# Side-chain replacements in a minibinder against a Bacillaceae protein

The starting design was a helical minibinder of 66 residues, set against a nuclease-associated modular DNA-binding 1 domain-containing protein from Bacillaceae. Its third helix lay along a target helix, with its first and fourth helices adding contacts. All structures and binding changes here were computed from modelled interfaces, and none was measured.

Target sequence: MEKKRKKDHPLFYTWNGMMYRCYKPYNSHYKYYGAKGITVDERWHDFWNFVYDIDNRMPNGHLLYRKDYHLDKDIKGGKIYSLENCMVISAEENRKLGYENHQRKIIAFNNTEKILFDSLIDVERQLNIKHGTLTSCLRRGNLNRKTGFRFKYIS

Starting binder: NVDPKEIEEFAKEVKKLKGKKTIKQLVKLGIEKFDDEDVIWTFIQYLADELGDVSEEELHKVYKEN

Folding the sequences together gives this model.
């Protein structure tokens, strides 16, 4: 009978990512998490306790196995990943919360015009541009043909 | 939706390109293969284990630059 490794569990990368952004200073998201005092409940330092709580105690925990759902620690206002502080939310809701907490200003520009926006969501809503299209334009620097603008972050 | 064994297996395949590709190119293969940052960070962890002579921290720095 093959031993069950935590690395083989579908929730491993979710748990691993959470531990990385809270405790590894070199992680690209540490400045938004661990550096601000965000921690993980001691019980959840054991991966199998995390799995047990997701499977048996977390409201809507079964949805975390789906690609479009995430574990959120912000809605209830604590600074900790724990059974009591976390909720399982949709990817869209998680992205919206991230924008509200860490908004970066964006400039839309072309040869004649520059427009300042307060956030990605602001651009998406006002210019009627899909999230994936906007983030691609920001990354690549290419002209969006529908709007006639290029985009860049200012902060 | 990503099988954790797939992440580990891909890291082993990417290791085989050591010496033929730069470290930046090896990390980029994981970025192109996976579209979830948690999955990519897990791939980086496995890649560091497979390479043995490049730290996880160094691979994360390369990831940040992409």
């Amino acid at each position: 009978m093959e031993k069950k490794r935590k690395k083989d569990h579908p929730l491993f990368y979710t748990w691993n990512g959470m531990m990385y952004r809270c405790y590894k200073p070199y992680n690209s998201h540490y400045k938004y998490y661990g550096a601000k005092g965000i921690t993980v409940d001691e019980r959840w330092h054991d991966f199998w306790n995390f799995v047990y709580d997701i499977d048996n105690r977390m409201p809507n925990g079964h949805l975390l196995y789906r690609k479009d759902y995430h574990l959120d620690k912000d809605i209830k206002g604590g600074k900790i990943y724990s059974l009591e502080n976390c909720m399982v939310i949709s990817a869209e809701e998680n992205r919206k919360l991230g924008y509200e907490n860490h908004q970066r200003k964006i400039i839309a520009f072309n040869n004649t015009e520059k427009i300042l926006f307060d956030s990605l969501i602001d651009v998406e809503r006002q210019l009627n541009i899909k999230h994936g299209t906007l983030t691609s334009c920001l990354r690549r620097g290419n002209l969006n043909r529908k709007t006639g603008f290029r985009f860049k972050y200012i902060s | 939706n990503v099988d954790p064994k797939e992440i580990e297996e891909f890291a082993k395949e990417v290791k085989k390109l050591k010496g033929k590709k730069t470290i930046k190119q090896l990390v980029k293969l994981g970025i192109e293969k996976f579209d979830d940052e948690d999955v990519i960070w897990t791939f980086i962890q496995y890649l560091a284990d497979e390479l043995g002579d490049v730290s996880e921290e160094e691979l994360h720095k390369v990831y940040k630059e992409n």

On binder helix 3, D38 formed a salt bridge with target R21, W41 covered target G17, and Q45 hydrogen-bonded to target N16. Helix 1 paired E8 with target R5, while helix 4 met target Y20 and the loop around Y26.

## Helix 3 and the flanking contacts

W41N ranked lower than the starting design. On helix 3, the tryptophan had rested against target G17, N27 and H29, and with asparagine the binder could not be placed reliably. Glycine leaves room on a helix surface, which a broad indole ring probably fills better than a small amide.

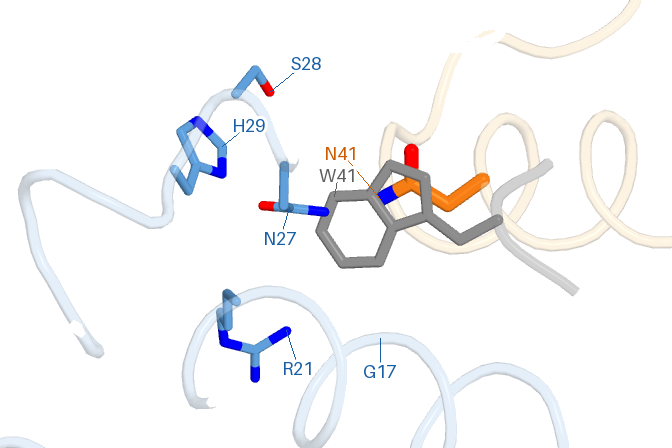
W41N beside target G17, N27 and H29, with the old side chain in gray, the new one in orange and target residues in blue. Throughout, dashed lines are the polar contacts of just the one model drawn; only those that persist from model to model count as bonds in the text.

N1E+V27L, also made from the start, was predicted to be deleterious. Binder N1 had only grazed target Y13, Y65 and K67, and V27 in helix 2 had no consistent contact. The candidate's binding mode was uncertain, and these sparse contacts did not show which replacement mattered.

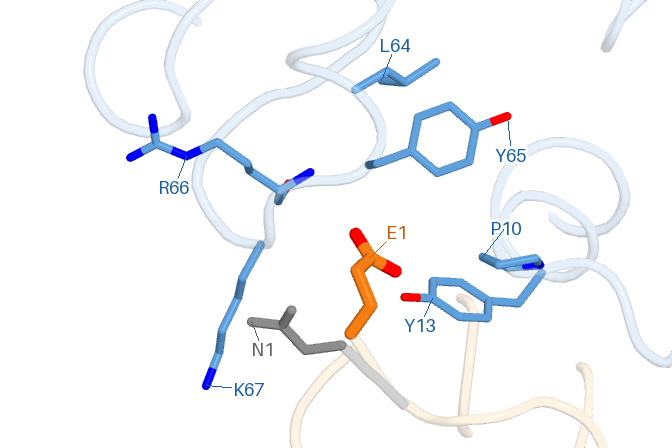
N1E laid onto the earlier design's pose, near target Y13, Y65 and K67.

With D36N+K64Q, predicted affinity increased, and this candidate became the current lead. Loop position 36 stayed off the interface, while Q64 in helix 4 kept the lysine's hydrogen bond to the target Y26 backbone and its packing against S28. Elsewhere, binder N1 gained hydrogen bonds to the backbone of target Y65 and K67. Those bonds may have helped, but neither replacement could be credited alone.

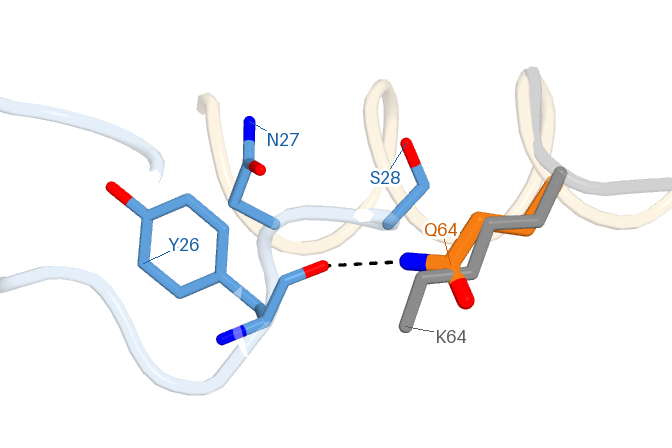
K64Q next to target Y26, N27 and S28.

E8M brought a large predicted loss against the new lead. The helix 1 glutamate had formed a salt bridge with target R5, and no dependable complex emerged with methionine. Although E8 sat near the like charge of target D8, its attraction to the arginine apparently outweighed that repulsion.

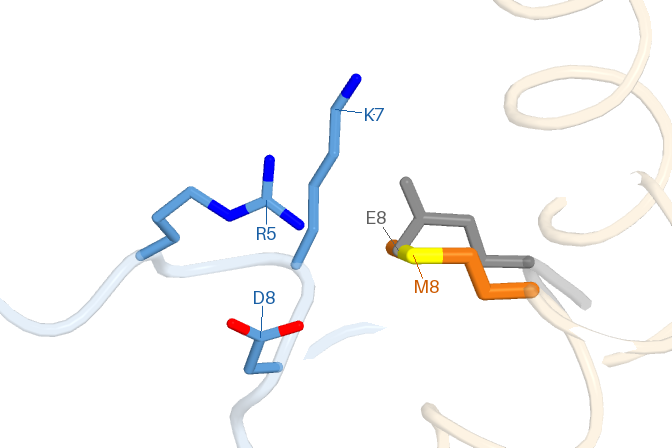
E8M with target R5, K7 and D8.

E37V+D49E, both in helix 3, had a positive predicted effect and was carried forward. Position 37 traded a hydrogen bond to target H29 for a glancing touch, and position 49 made no lasting contact in either form. Binder W41 now also packed against target R21. The H29 bond thus looked dispensable, and better seating of the tryptophan may explain the pair's gain.

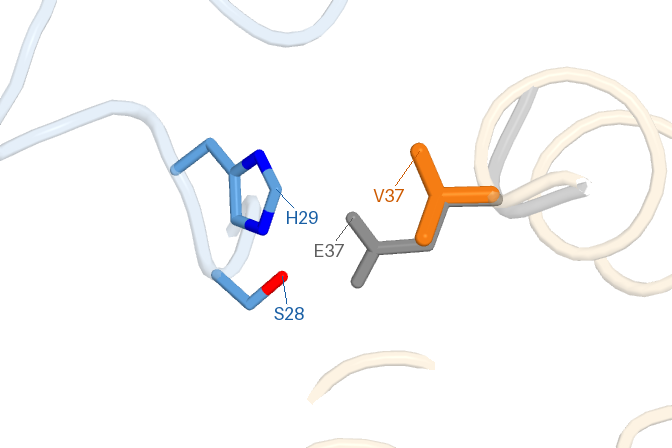
E37V near target S28 and H29.

## Aromatic packing and the target's basic N-terminus

V2M+E57A ranked far below the current lead. Near the binder's N-terminus, a backbone hydrogen bond from V2 to target Y13 gave way to methionine packing on that ring. In helix 4, alanine still touched target Y26 as glutamate had, but binder W41 lost its contact with target R21. Either replacement could have shifted the binder unfavorably.

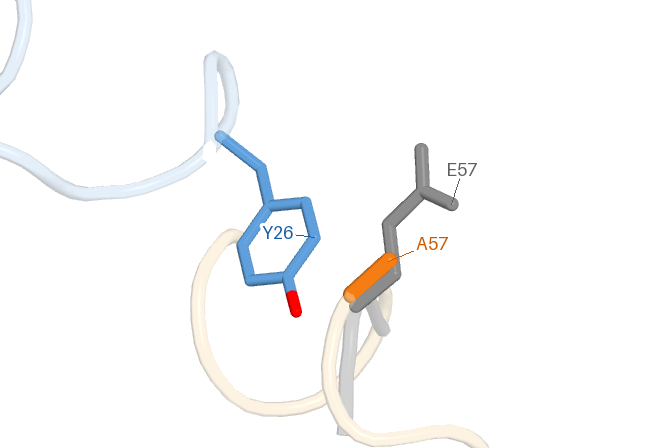
E57A beside target Y26, with the old binder laid onto the new pose.

For W41Y+H60F, predicted affinity decreased sharply. W41 had contacted target G17, R21, N27 and H29, while H60 in helix 4 had lain against target Y20, Y26 and N27. Both positions stayed aromatic, yet the candidate found no convincing fit. The smaller ring at 41, the loss of histidine's polar nitrogens at 60, or both may have been responsible.

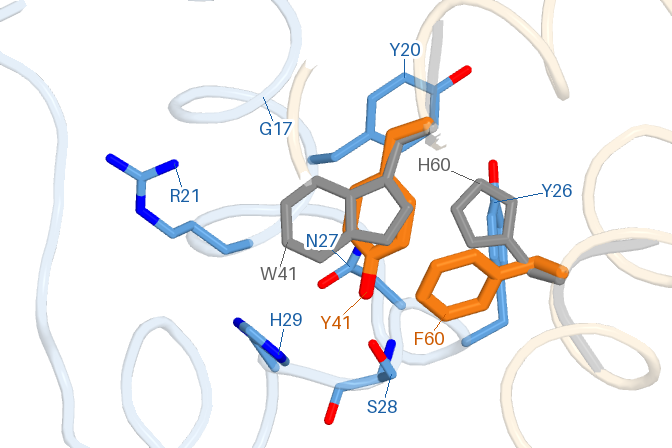
W41Y+H60F laid onto the earlier design's pose, among target G17, Y20, R21, Y26, N27 and H29.

The predicted effect of E8K+Q64N was strongly negative. In the current lead, E8 bridged to both target R5 and K7, whereas lysine held no steady contact. N64 preserved the glutamine's interactions with target Y26 and S28. New links to target K7, a backbone hydrogen bond from binder Y46 and a salt bridge from E49, did not compensate. Given E8M, charge reversal was the likelier cause, though it was not isolated.

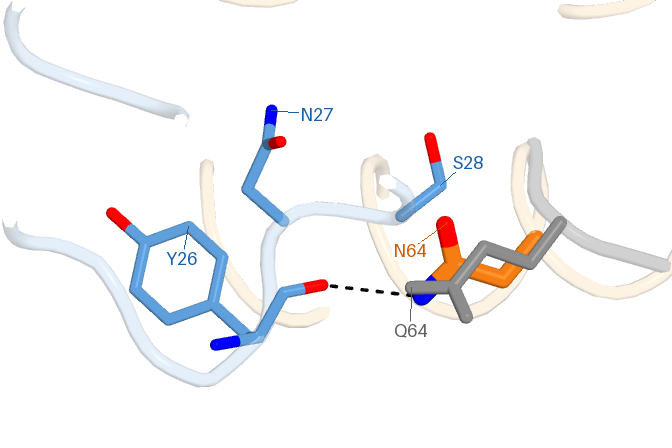
Q64N alongside target Y26, N27 and S28.

E8W+W41E was predicted to be highly deleterious, and its position on the target was unresolved. It removed both the acid that paired with target R5 and K7 and the ring that covered target G17. Each position had already proved sensitive alone, so both plausibly contributed, even with target R21 nearby as a possible partner for the new glutamate.

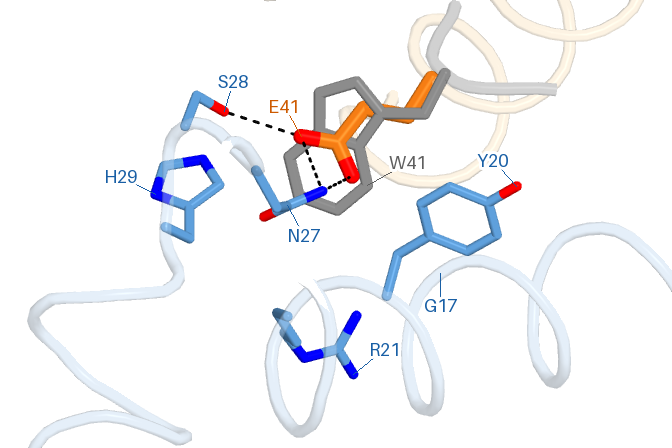
W41E facing target G17, Y20, R21, N27 and H29.

## Around target Y13 and back in helix 2

V37T+V39F produced a large predicted loss. On helix 3, V37 had only brushed target H29, while V39 had packed against target Y13. No trustworthy arrangement was obtained for the pair. Phenylalanine may have crowded the tyrosine, although a cost from threonine could not be excluded.

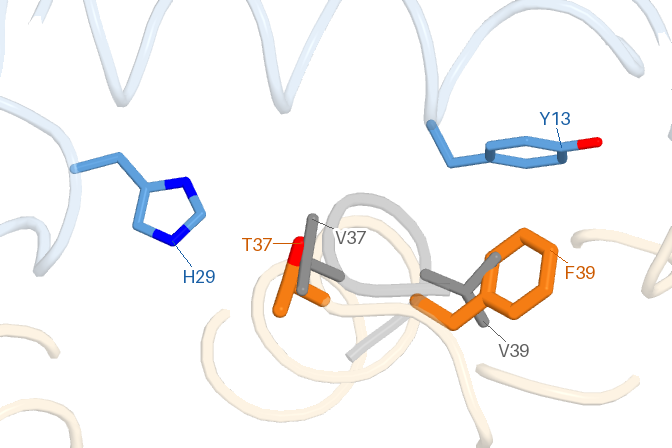
V37T+V39F with target Y13 and H29.

I23L ranked higher and became part of the current lead. Neither side chain at this helix 2 position had a stable target contact, and binder E56 stopped packing against target Y20, so the contacts did not explain the gain. Leucine generally suits helices better than β-branched isoleucine and might have steadied the binder's own fold.

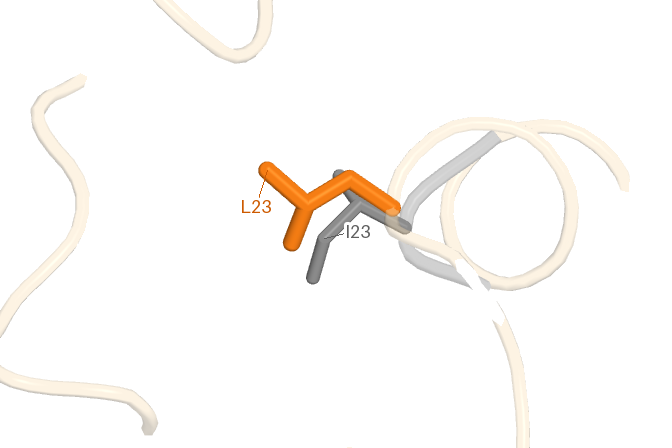
I23L, with no target residue close enough to be drawn.

## Polar side chains of helices 3 and 4

D38Y greatly decreased predicted affinity. The helix 3 aspartate had nestled against target Y13, T14 and G17 while forming its salt bridge with R21. With tyrosine, the binder had no well-defined placement, probably because a bulky neutral ring could neither fit that space nor match the arginine's charge.

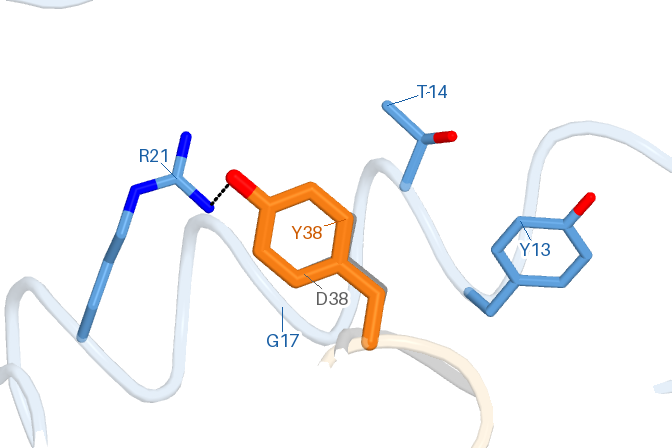
D38Y among target Y13, T14, G17 and R21.

T42Q, one helical turn along, ranked far lower than the current lead. Glutamine retained threonine's packing on target F12 and Y13 and its hydrogen bond to N16. Elsewhere, binder D38 lost target G17, W41 lost target R21, and E56 lost its hydrogen bond to target Y26 while regaining packing on Y20. The longer side chain seemed to keep its own partners by displacing the surrounding interface.

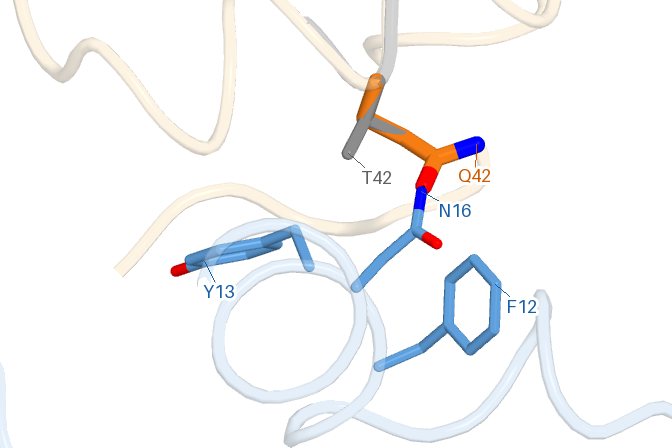
T42Q by target F12, Y13 and N16, with the old binder laid onto the new pose.

D38N had a strongly negative predicted effect. Asparagine still lay against target Y13 and G17, but the T14 contact and the R21 salt bridge were gone. Because the two side chains are nearly the same size, this pointed to charge as a key requirement at 38, consistent with D38Y.

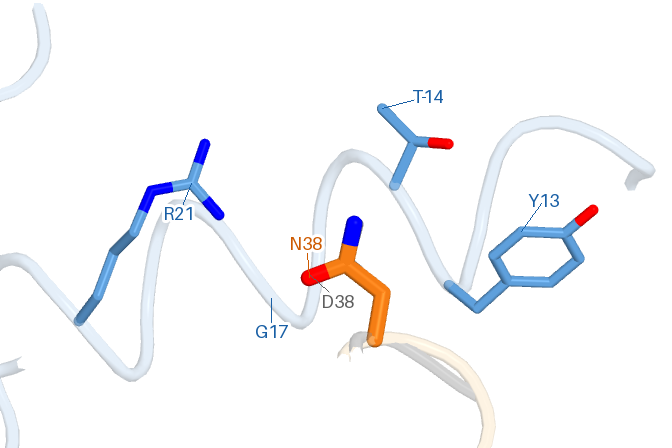
D38N with target Y13, T14, G17 and R21.

A large predicted loss followed Q45I. The helix 3 glutamine had hydrogen-bonded to target N16, and the isoleucine candidate could not be positioned with confidence. A branched hydrocarbon cannot replace an amide's hydrogen bond, which likely accounted for the drop.

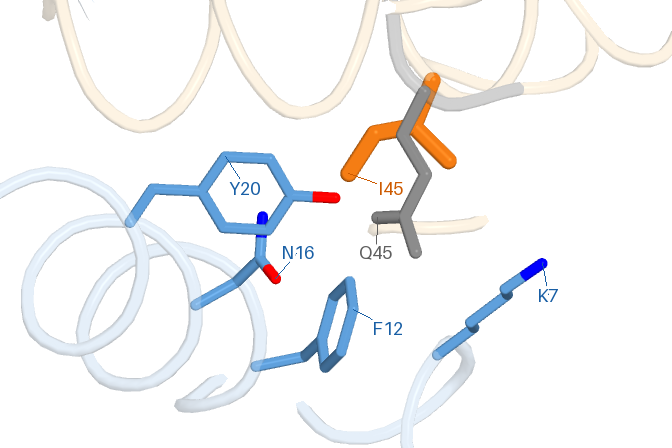
Q45I near target K7, F12, N16 and Y20.

E57N was predicted to be severely deleterious. The helix 4 glutamate had leaned on target Y26, and asparagine left the binding mode unclear. The earlier candidate containing E57A had also ranked far lower despite touching that ring, so glutamate's length or charge may matter beyond simple contact.

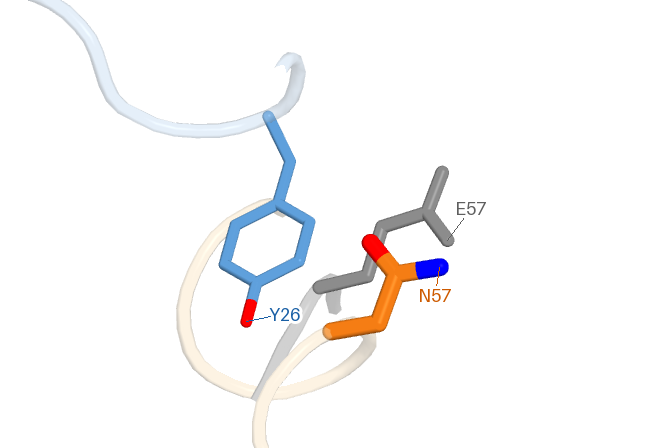
E57N next to target Y26.

## The whole interface

The best design overall carried I23L+D36N+E37V+D49E+K64Q. It ranked far higher than the start, and its interface was modelled with confidence.

Final binder: NVDPKEIEEFAKEVKKLKGKKTLKQLVKLGIEKFDNVDVIWTFIQYLAEELGDVSEEELHKVYQEN

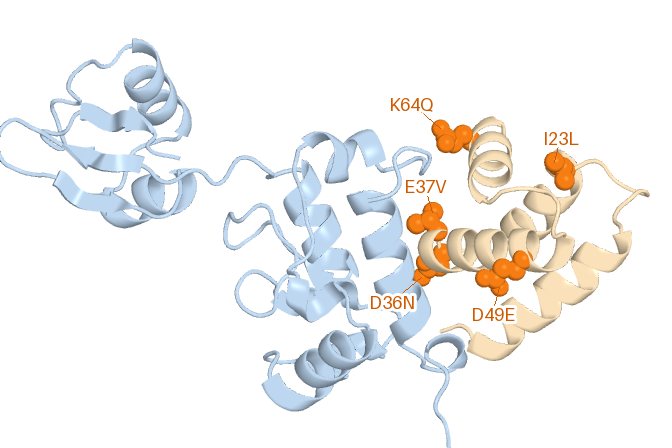
The final complex, with the target in pale blue, the binder in pale orange and side chains that differ from the start as orange spheres.

Against this target, the predictions favored an interface carried by binder helix 3. That meant a small acid at 38 for target R21, tryptophan at 41 over target G17, compact threonine at 42 by target F12 and Y13, and a hydrogen-bonding amide at 45 for target N16. On the flanks, they favored glutamate at 8 for target R5 and at 57 against target Y26. Binder V39 and H60 also looked worth keeping, though each was changed only in a pair.

The replacements to avoid were those that neutralized or reversed these acids, shrank the tryptophan, lengthened the side chain at 42 or made 45 hydrophobic. The predicted gains came from the rim of the interface and from positions outside it, with the central side chains left intact.